Substitutions in a helical minibinder against a peptidase C39 domain

The target is a peptidase C39 domain-containing protein from Andrewesvirinae: MEKFTCFNYNPTKARIGDCVLRAITAFEYVERKLKNVEQISSEELYEKVKLGITSYGDYTLQRYFEKYLSEHGYVRVEAFNYIDNIRIRTENQLAMFCKNFNVMALALSNTHMAYVDPILGVVDTWDSRRKRLEYFYIKEEDVERLELKLTEDVDGNTNIKRVSTKENTIGYNKINGKSPIQMGLK

The starting binder has 68 residues: NEIVEILIDDLEFLQMIMMKLIAQAANKVKKAKGNKKEVKKIIKKLRKQVKKILKQMEEIIEKLEENL

Folding the sequences together gives this model.
């Protein structure tokens, strides 16, 4: 199995049903460090993510957290669709994909979200690596960088974006062989 | 055995990843036609990527043997 890293991004360290907030915070914390964009604490970022999603509604509801994701450059990929003939069925397989392609991802399984890091593997408060994916999310710039071909769903749903030309900082790069998450932990 | 099926599924997944990496390398070599220095970089990177995947596959095969 790929690596599992136990970490709780909730500022209070409470173990509650905030997996969406924890996972998105983990992703964006790492992304901000890699892009050298406005550096804020993970605690401040958690609150920013929470406010950003709850401005639309209950953050546990897919339609609201997906609105946040789409506005922040994420692309939803259905787990049963091929990315260029690759079926990614589990968090562990997504971690294999992320590791081999240097990609950051959010894994959505039945009622659970985890962050998947190309170095740290699955980042969660419990070992969710065996969970089967419904969807996962990656940045549009990574789709472009890797020349991935996404399959649109049958009804042309806007939740799966076709890659268009946009110039942005690409990818996740190793820095001294450690993930920024480990560097940002207390 | 459910564990064996999971491990075989993961092996098949790694095979698909390797095929994608080879296809990407082939496309990059085609686009770099005439630049030997660039082609050498692409091939060197592909070799490292393939070695990494083969090592992951060996680890899974060892786990398969443990679950016999």
């Amino acid at each position: 199995m790929e690596k599992f890293t136990c970490f709780n991004y909730n500022p209070t360290k409470a173990r509650i049903g905030d997996c969406v907030l924890r996972a998105i915070t983990a992703f964006e914390y790492v992304e901000r460090k890699l892009k050298n964009v406005e550096q804020i604490s993970s605690e401040e970022l958690y609150e920013k993510v929470k406010l950003g999603i709850t401005s639309y509604g209950d953050y546990t509801l897919q339609r609201y957290f997906e609105k946040y994701l789409s506005e922040h450059g994420y692309v939803r990929v259905e787990a049963f669709n091929y990315i260029d003939n690759i079926r990614i069925r589990t968090e562990n397989q997504l971690a294999m994909f992320c590791k081999n392609f240097n990609v950051m991802a959010l894994a959505l399984s039945n009622t659970h979200m985890a962050y998947v890091d190309p170095i740290l593997g699955v980042v969660d408060t419990w070992d969710s690596r065996r969970k089967r994916l419904e969807y996962f999310y990656i940045k549009e710039e990574d789709v472009e960088r890797l020349e991935l071909k996404l399959t649109e769903d049958v009804d042309g749903n806007t939740n799966i974006k076709r890659v268009s030309t946009k110039e942005n900082t690409i990818g996740y790069n190793k820095i001294n062989g450690k993930s920024p998450i480990q560097m940002g932990l207390k | 055995n459910e564990i064996v099926e999971i491990l075989i599924d993961d092996l098949e997944f790694l095979q698909m990843i390797m095929m994608k990496l080879i296809a990407q390398a082939a496309n990059k070599v085609k686009k770099a036609k005439g630049n030997k220095k660039e082609v050498k970089k692409i091939i060197k990177k592909l070799r490292k990527q393939v070695k990494k995947i083969l090592k992951q596959m060996e680890e899974i095969i060892e786990k398969l043997e443990e679950n016999l």

The site includes a target loop, I83 to I88, and a helical surface bearing N92, Q93, M96, F97, K99, N100 and F101. The binder's first helix lays F13, L14, I17 and L21 against the hydrophobic portion, while its second helix reaches the edge at K99 and N100. All structures and binding changes here come from computational prediction, not experiment. Each candidate is made from the incumbent, the best design so far, and compared with it.

D10T gives a poorer predicted binder. The binder's D10 hydrogen-bonds to target N92 and Q93 and rests against M96. The variant has no reliable pose, but a short, branched threonine probably cannot reproduce the carboxylate's hydrogen bonds.

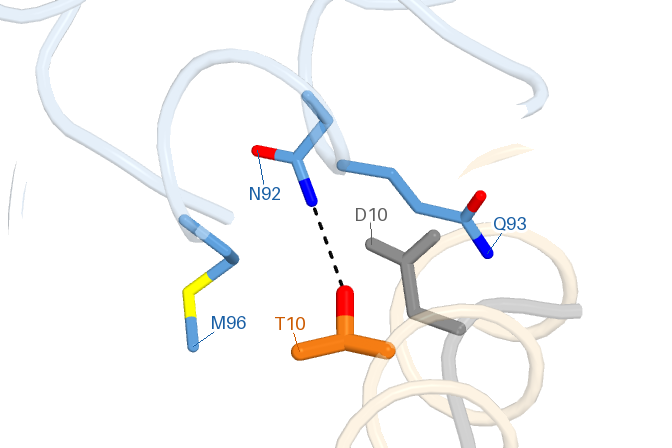
D10T near target N92, Q93 and M96, with the old side chain gray, the new one orange and target residues blue. Each close-up shows one of several predicted models, with close polar atoms joined by dashes; the text counts only contacts that most of the models share.

K20Y with K52F is predicted to stabilize the complex, and this candidate becomes the incumbent. Y20 gives up the lysine's salt bridge to target D84 but still lies against D84, I86 and F101. On the second helix, F52 covers target N100 as well as K99. Elsewhere, binder E2 pairs with target R130 and Q56 bonds to N100, while D9 loses its salt bridge to R89. The rings may bury more surface, though neither can be credited alone.

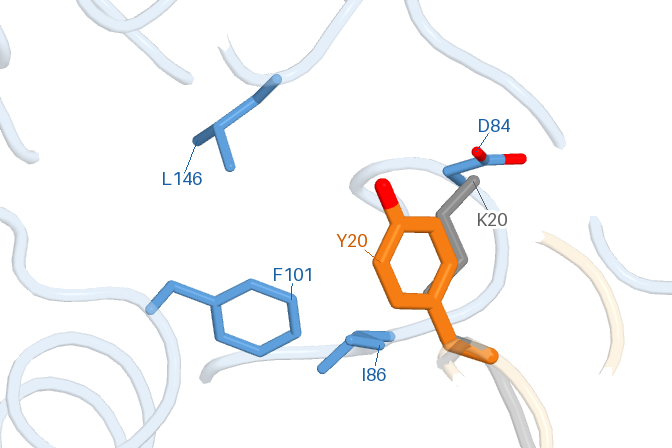
K20Y near target D84, I86, F101 and L146, with the old binder laid onto the new pose.

Q56E is predicted to destabilize the complex severely. The binder's glutamine leans on target K99 and hydrogen-bonds to N100. Glutamate has much the same shape, yet yields no trustworthy pose. It cannot donate a hydrogen bond, and it may be repelled by the target's nearby E2.

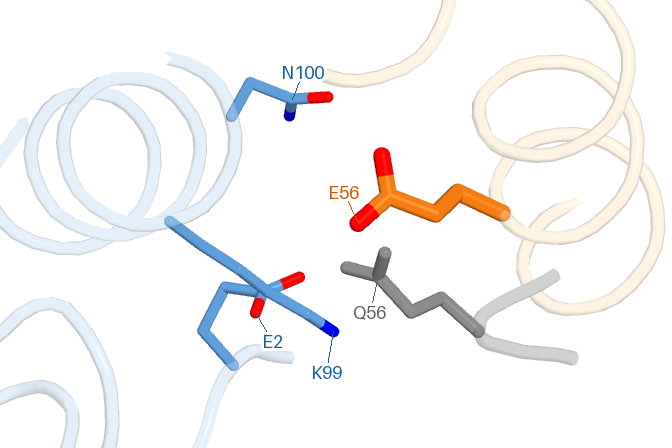
Q56E with target E2, K99 and N100.

With F13R, the design is a far poorer predicted binder. F13 occupies a largely hydrophobic pocket lined by target I86, I88, Q93, M96 and F97. Arginine cannot be placed with confidence, presumably because burying a charge there is costly.

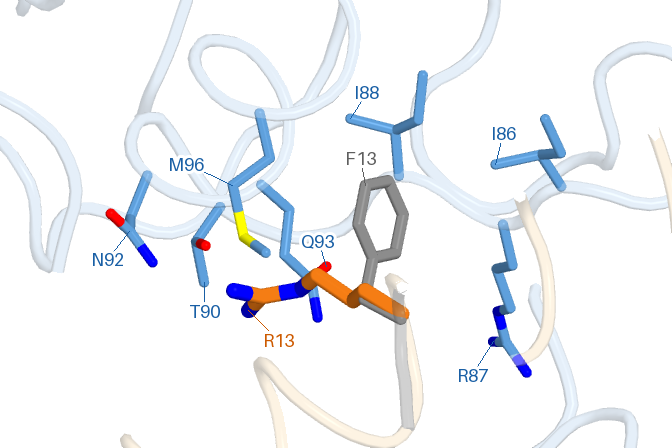
F13R, laid onto the earlier design's pose, among target I86, R87, I88, T90, N92, Q93 and M96.

M16Q makes a better predicted binder and is carried forward. Methionine only rests against target I86 and R87, whereas glutamine hydrogen-bonds to the R87 backbone. Loops often leave backbone groups unpaired, and satisfying one with a side chain of similar length plausibly explains the gain.

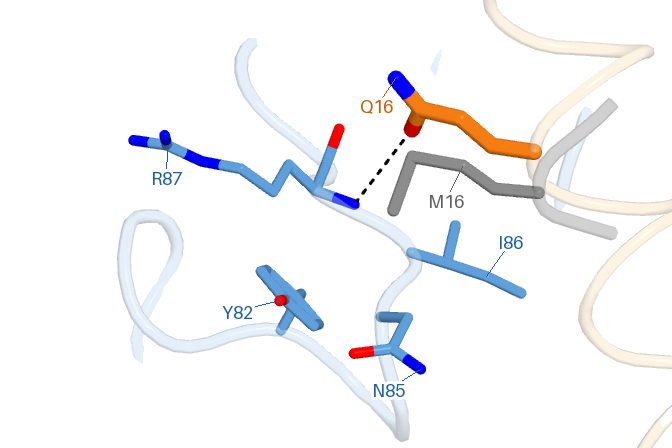
M16Q beside target Y82, N85, I86 and R87.

F13M with Y20K leaves predicted binding about the same, so the incumbent stays. M13 touches the same pocket residues as phenylalanine. K20 restores the salt bridge to target D84 and bonds to the L146 backbone, while binder E2 loses its pairing with R130. Both substitutions seem tolerable, although one could be offsetting the other.

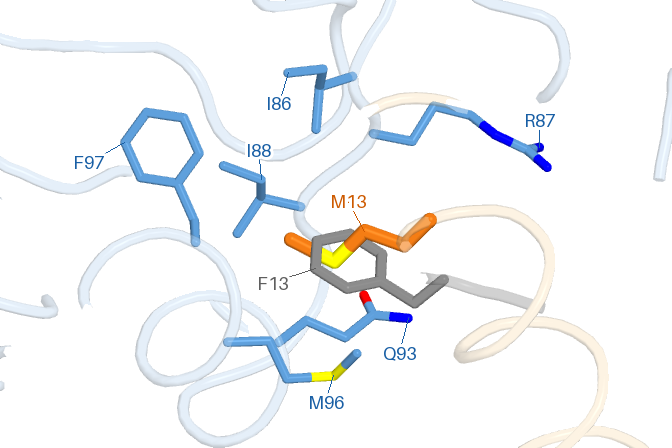
F13M among target I86, R87, I88, Q93, M96 and F97.

A23K is predicted to stabilize the complex and joins the incumbent. The alanine only grazes target I170, but lysine reaches D84 and forms a salt bridge. The backbone of binder Q16 also gains a hydrogen bond to target N85. The likely benefit is that D84 has a positive partner again while Y20 keeps its packing.

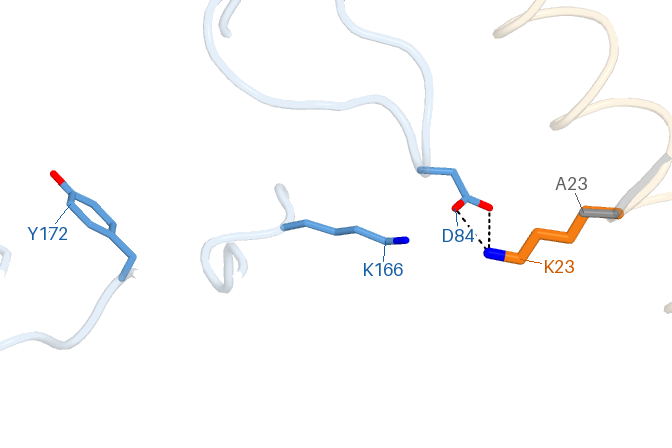
A23K with target D84, K166 and Y172.

Combining D9S and Y20L produces a poorer predicted binder. S9 gains a hydrogen bond to target Q93, where D9 had no lasting contact. L20 still touches D84, I86 and F101 but cannot make the bond that tyrosine forms to the L146 backbone in this incumbent. Binder Q16 also loses its bonds to the loop, and D10 its bond to the target's M1 backbone. These losses may outweigh the gain, but the blame cannot be divided.

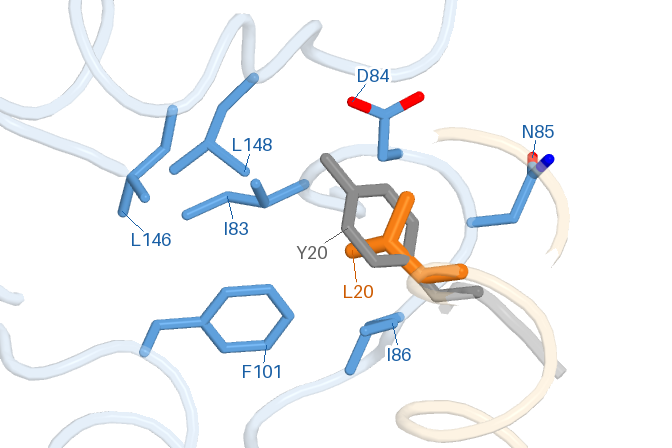
Y20L near target I83, D84, N85, I86, F101, L146 and L148.

I3E with K45R is predicted to destabilize the complex greatly. Neither original residue holds the target steadily, nor does R45. E3 forms a salt bridge with target R130, and binder D9 picks up R89 and Q93. However, the bond from D10 to target M1 disappears, as does that from the Q16 backbone to N85.

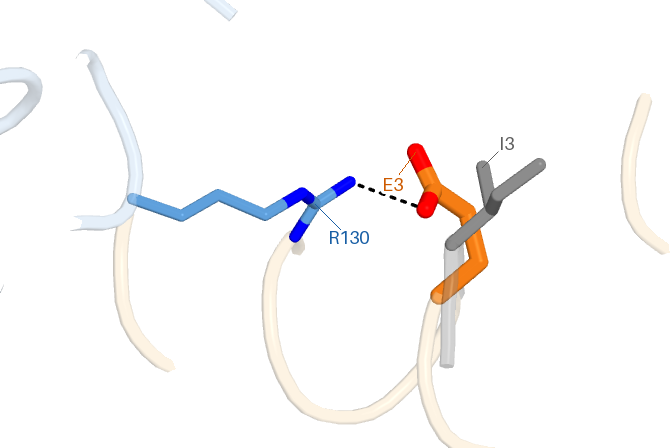
I3E and target R130.

I3E alone is also a poorer predicted binder, though less severely. The R130 salt bridge returns with much the same gains and losses. Binder E2 already pairs with that arginine, so another acid may add little while shifting the helix. The comparison suggests K45R carried a cost of its own, which the contacts do not explain.

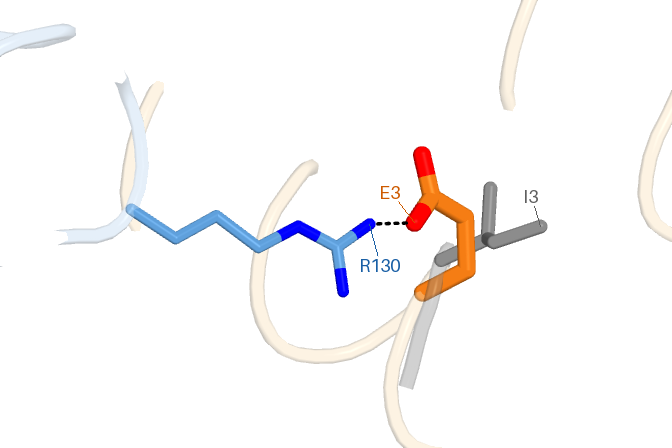
I3E, as a single substitution, beside target R130.

For F13Y, the prediction is a strongly destabilized complex. No dependable pose emerges, although only a hydroxyl has been added. The pocket around target I88, M96 and F97 probably lacks room or a partner for a polar tip, which fits its rejection of arginine and apparent tolerance of methionine.

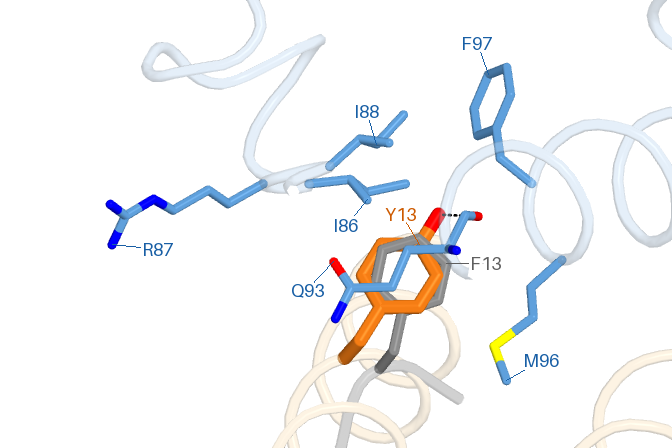
F13Y among target I86, R87, I88, Q93, M96 and F97.

F52M yields a much poorer predicted binder. Methionine keeps the contact with target N100 but loses K99, and on the other helix F13 loses touch with target F97. A flat ring probably covers the hydrocarbon stem of K99 better than a flexible chain does. This supports a role for F52 in the earlier gain.

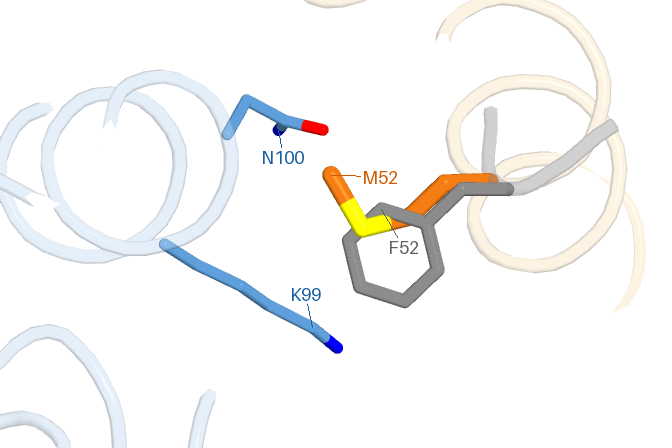
F52M against target K99 and N100.

Together, L21H and K63M are predicted to destabilize the complex sharply. H21 still touches target F101, and position 63 only brushes target M1 with either side chain. The K23 salt bridge to D84 breaks, along with the Q16 backbone bond to N85. A polar imidazole may sit badly against F101, though K63M could contribute.

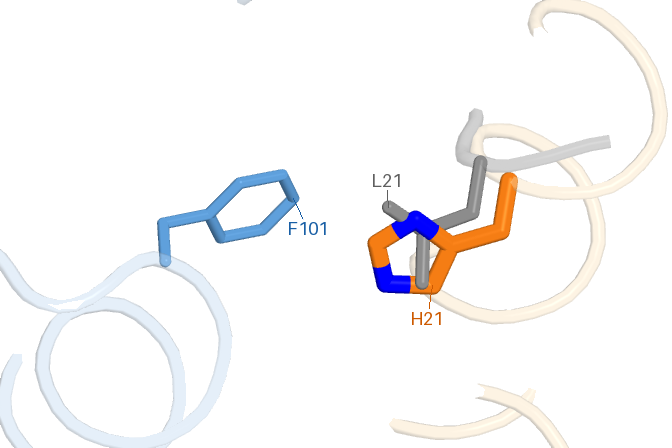
L21H against target F101.

The binder substitution E2Y gives a far poorer predicted binder. Glutamate forms a salt bridge with target R130, which tyrosine scarcely reaches, and D10 loses its bond to target M1. The charge pair appears to help secure this end of the helix.

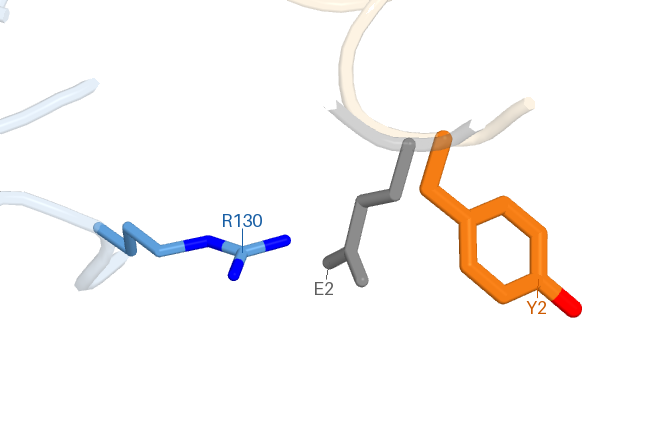
Binder E2Y beside target R130.

L21A is predicted to destabilize the complex. Alanine remains in contact with target F101, but presumably covers less of the ring than leucine. New contacts elsewhere, including binder I17 with M96 and Q49 with the N100 backbone, do not compensate.

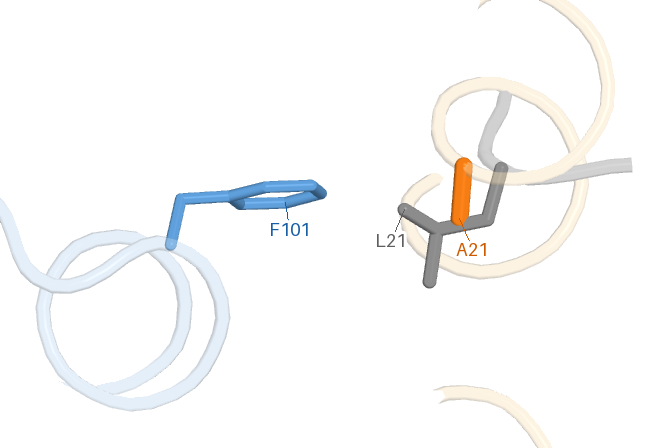
L21A against target F101.

E2D with L7A makes a better predicted binder, the new incumbent. The binder's D2 keeps the salt bridge to target R130 with a shorter side chain, and A7 gives up leucine's glancing contact with target M1. A less flexible acid may pair at lower cost, or alanine may favor the helix, but the contacts do not explain the gain or separate the substitutions.

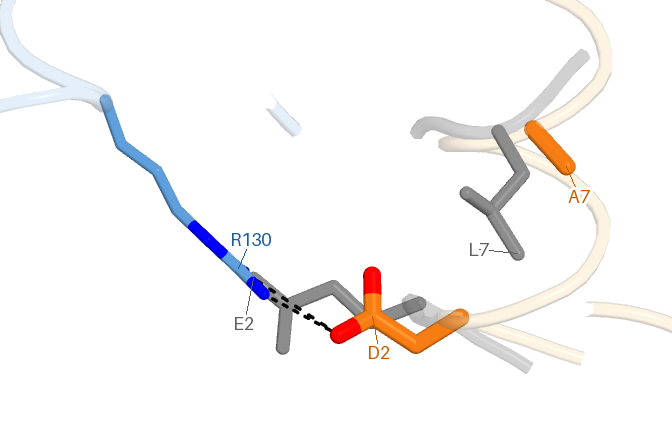
E2D and L7A with target R130, the old binder laid onto the new pose.

A26M with Q56R is predicted to destabilize the complex heavily. Position 26 makes no lasting target contact before or after. R56 gains a salt bridge to the target's E2, but loses the N100 hydrogen bond and brings positive charge close to K99. Binder M19 also leaves target N85. A26M is not tested alone, but taken with Q56E, this suggests that a spot flanked by opposite charges suits a neutral amide.

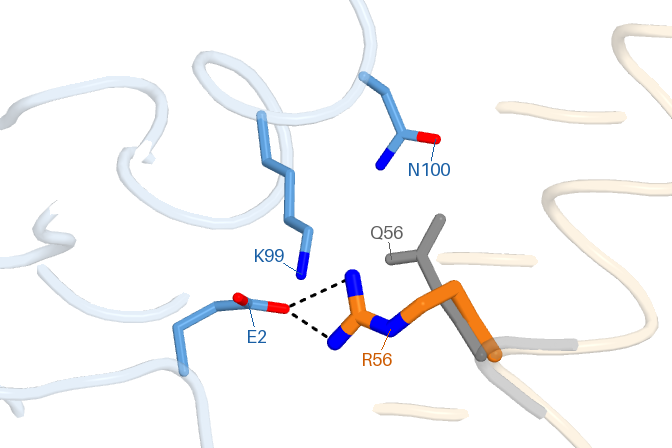
Q56R with target E2, K99 and N100.

Pairing F13Y with N27Q results in a far poorer predicted binder. Again there is no credible pose. Binder N27 has no steady hold on the target, and tyrosine at 13 has already done similar damage alone, so the pocket is the likely cause.

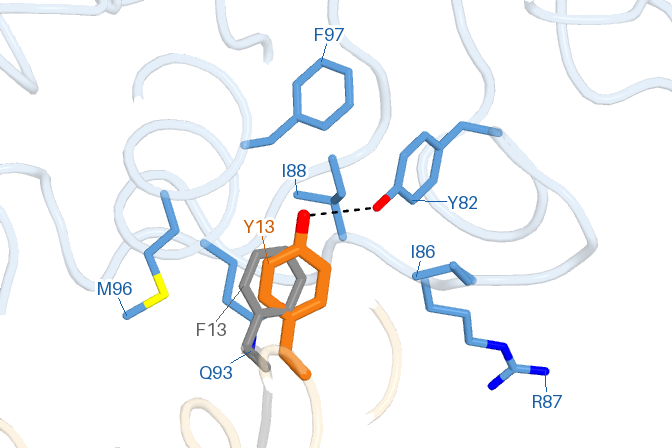
F13Y among target Y82, I86, R87, I88, Q93, M96 and F97.

The best design carries E2D, L7A, M16Q, K20Y, A23K and K52F. It is a far better predicted binder than the start, with a confidently modelled interface.

Its sequence is: NDIVEIAIDDLEFLQQIMMYLIKQAANKVKKAKGNKKEVKKIIKKLRKQVKFILKQMEEIIEKLEENL

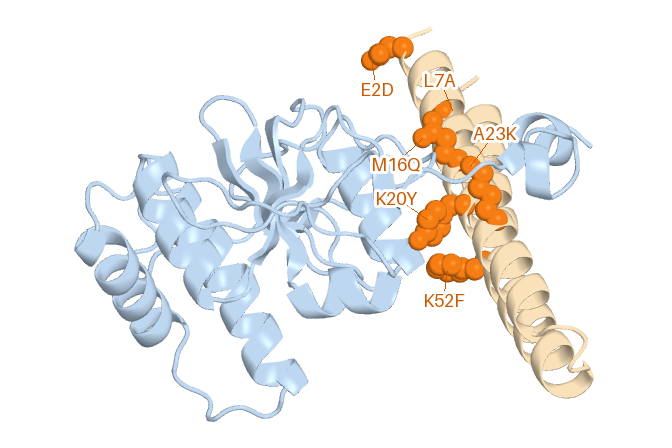
The final complex, target pale blue and binder pale orange, with side chains that differ from the start as orange spheres.

For this target, the predictions favor a hydrophobic center with well-matched polar groups around it. Binder position 13 needs a nonpolar side chain for the pocket between I86, I88, M96 and F97: phenylalanine, or perhaps methionine. Leucine at 21 suits target F101, and phenylalanine at 52 suits K99 and N100. Position 20 accepts tyrosine and apparently lysine, both able to reach the L146 backbone. Around these, the preferred residues are an acid at 2 for target R130, aspartate at 10 for N92, glutamine at 16 for the R87 backbone, lysine at 23 for D84, and glutamine at 56 for N100.

The predictions disfavor a hydroxyl or charge at 13, a charge at 56, a small residue at 21, and loss of the ring at 52 or the acids at 2 and 10. An extra salt bridge is no guarantee of better predicted binding, as the acid at 3 shows, particularly when existing hydrogen bonds are lost along the way.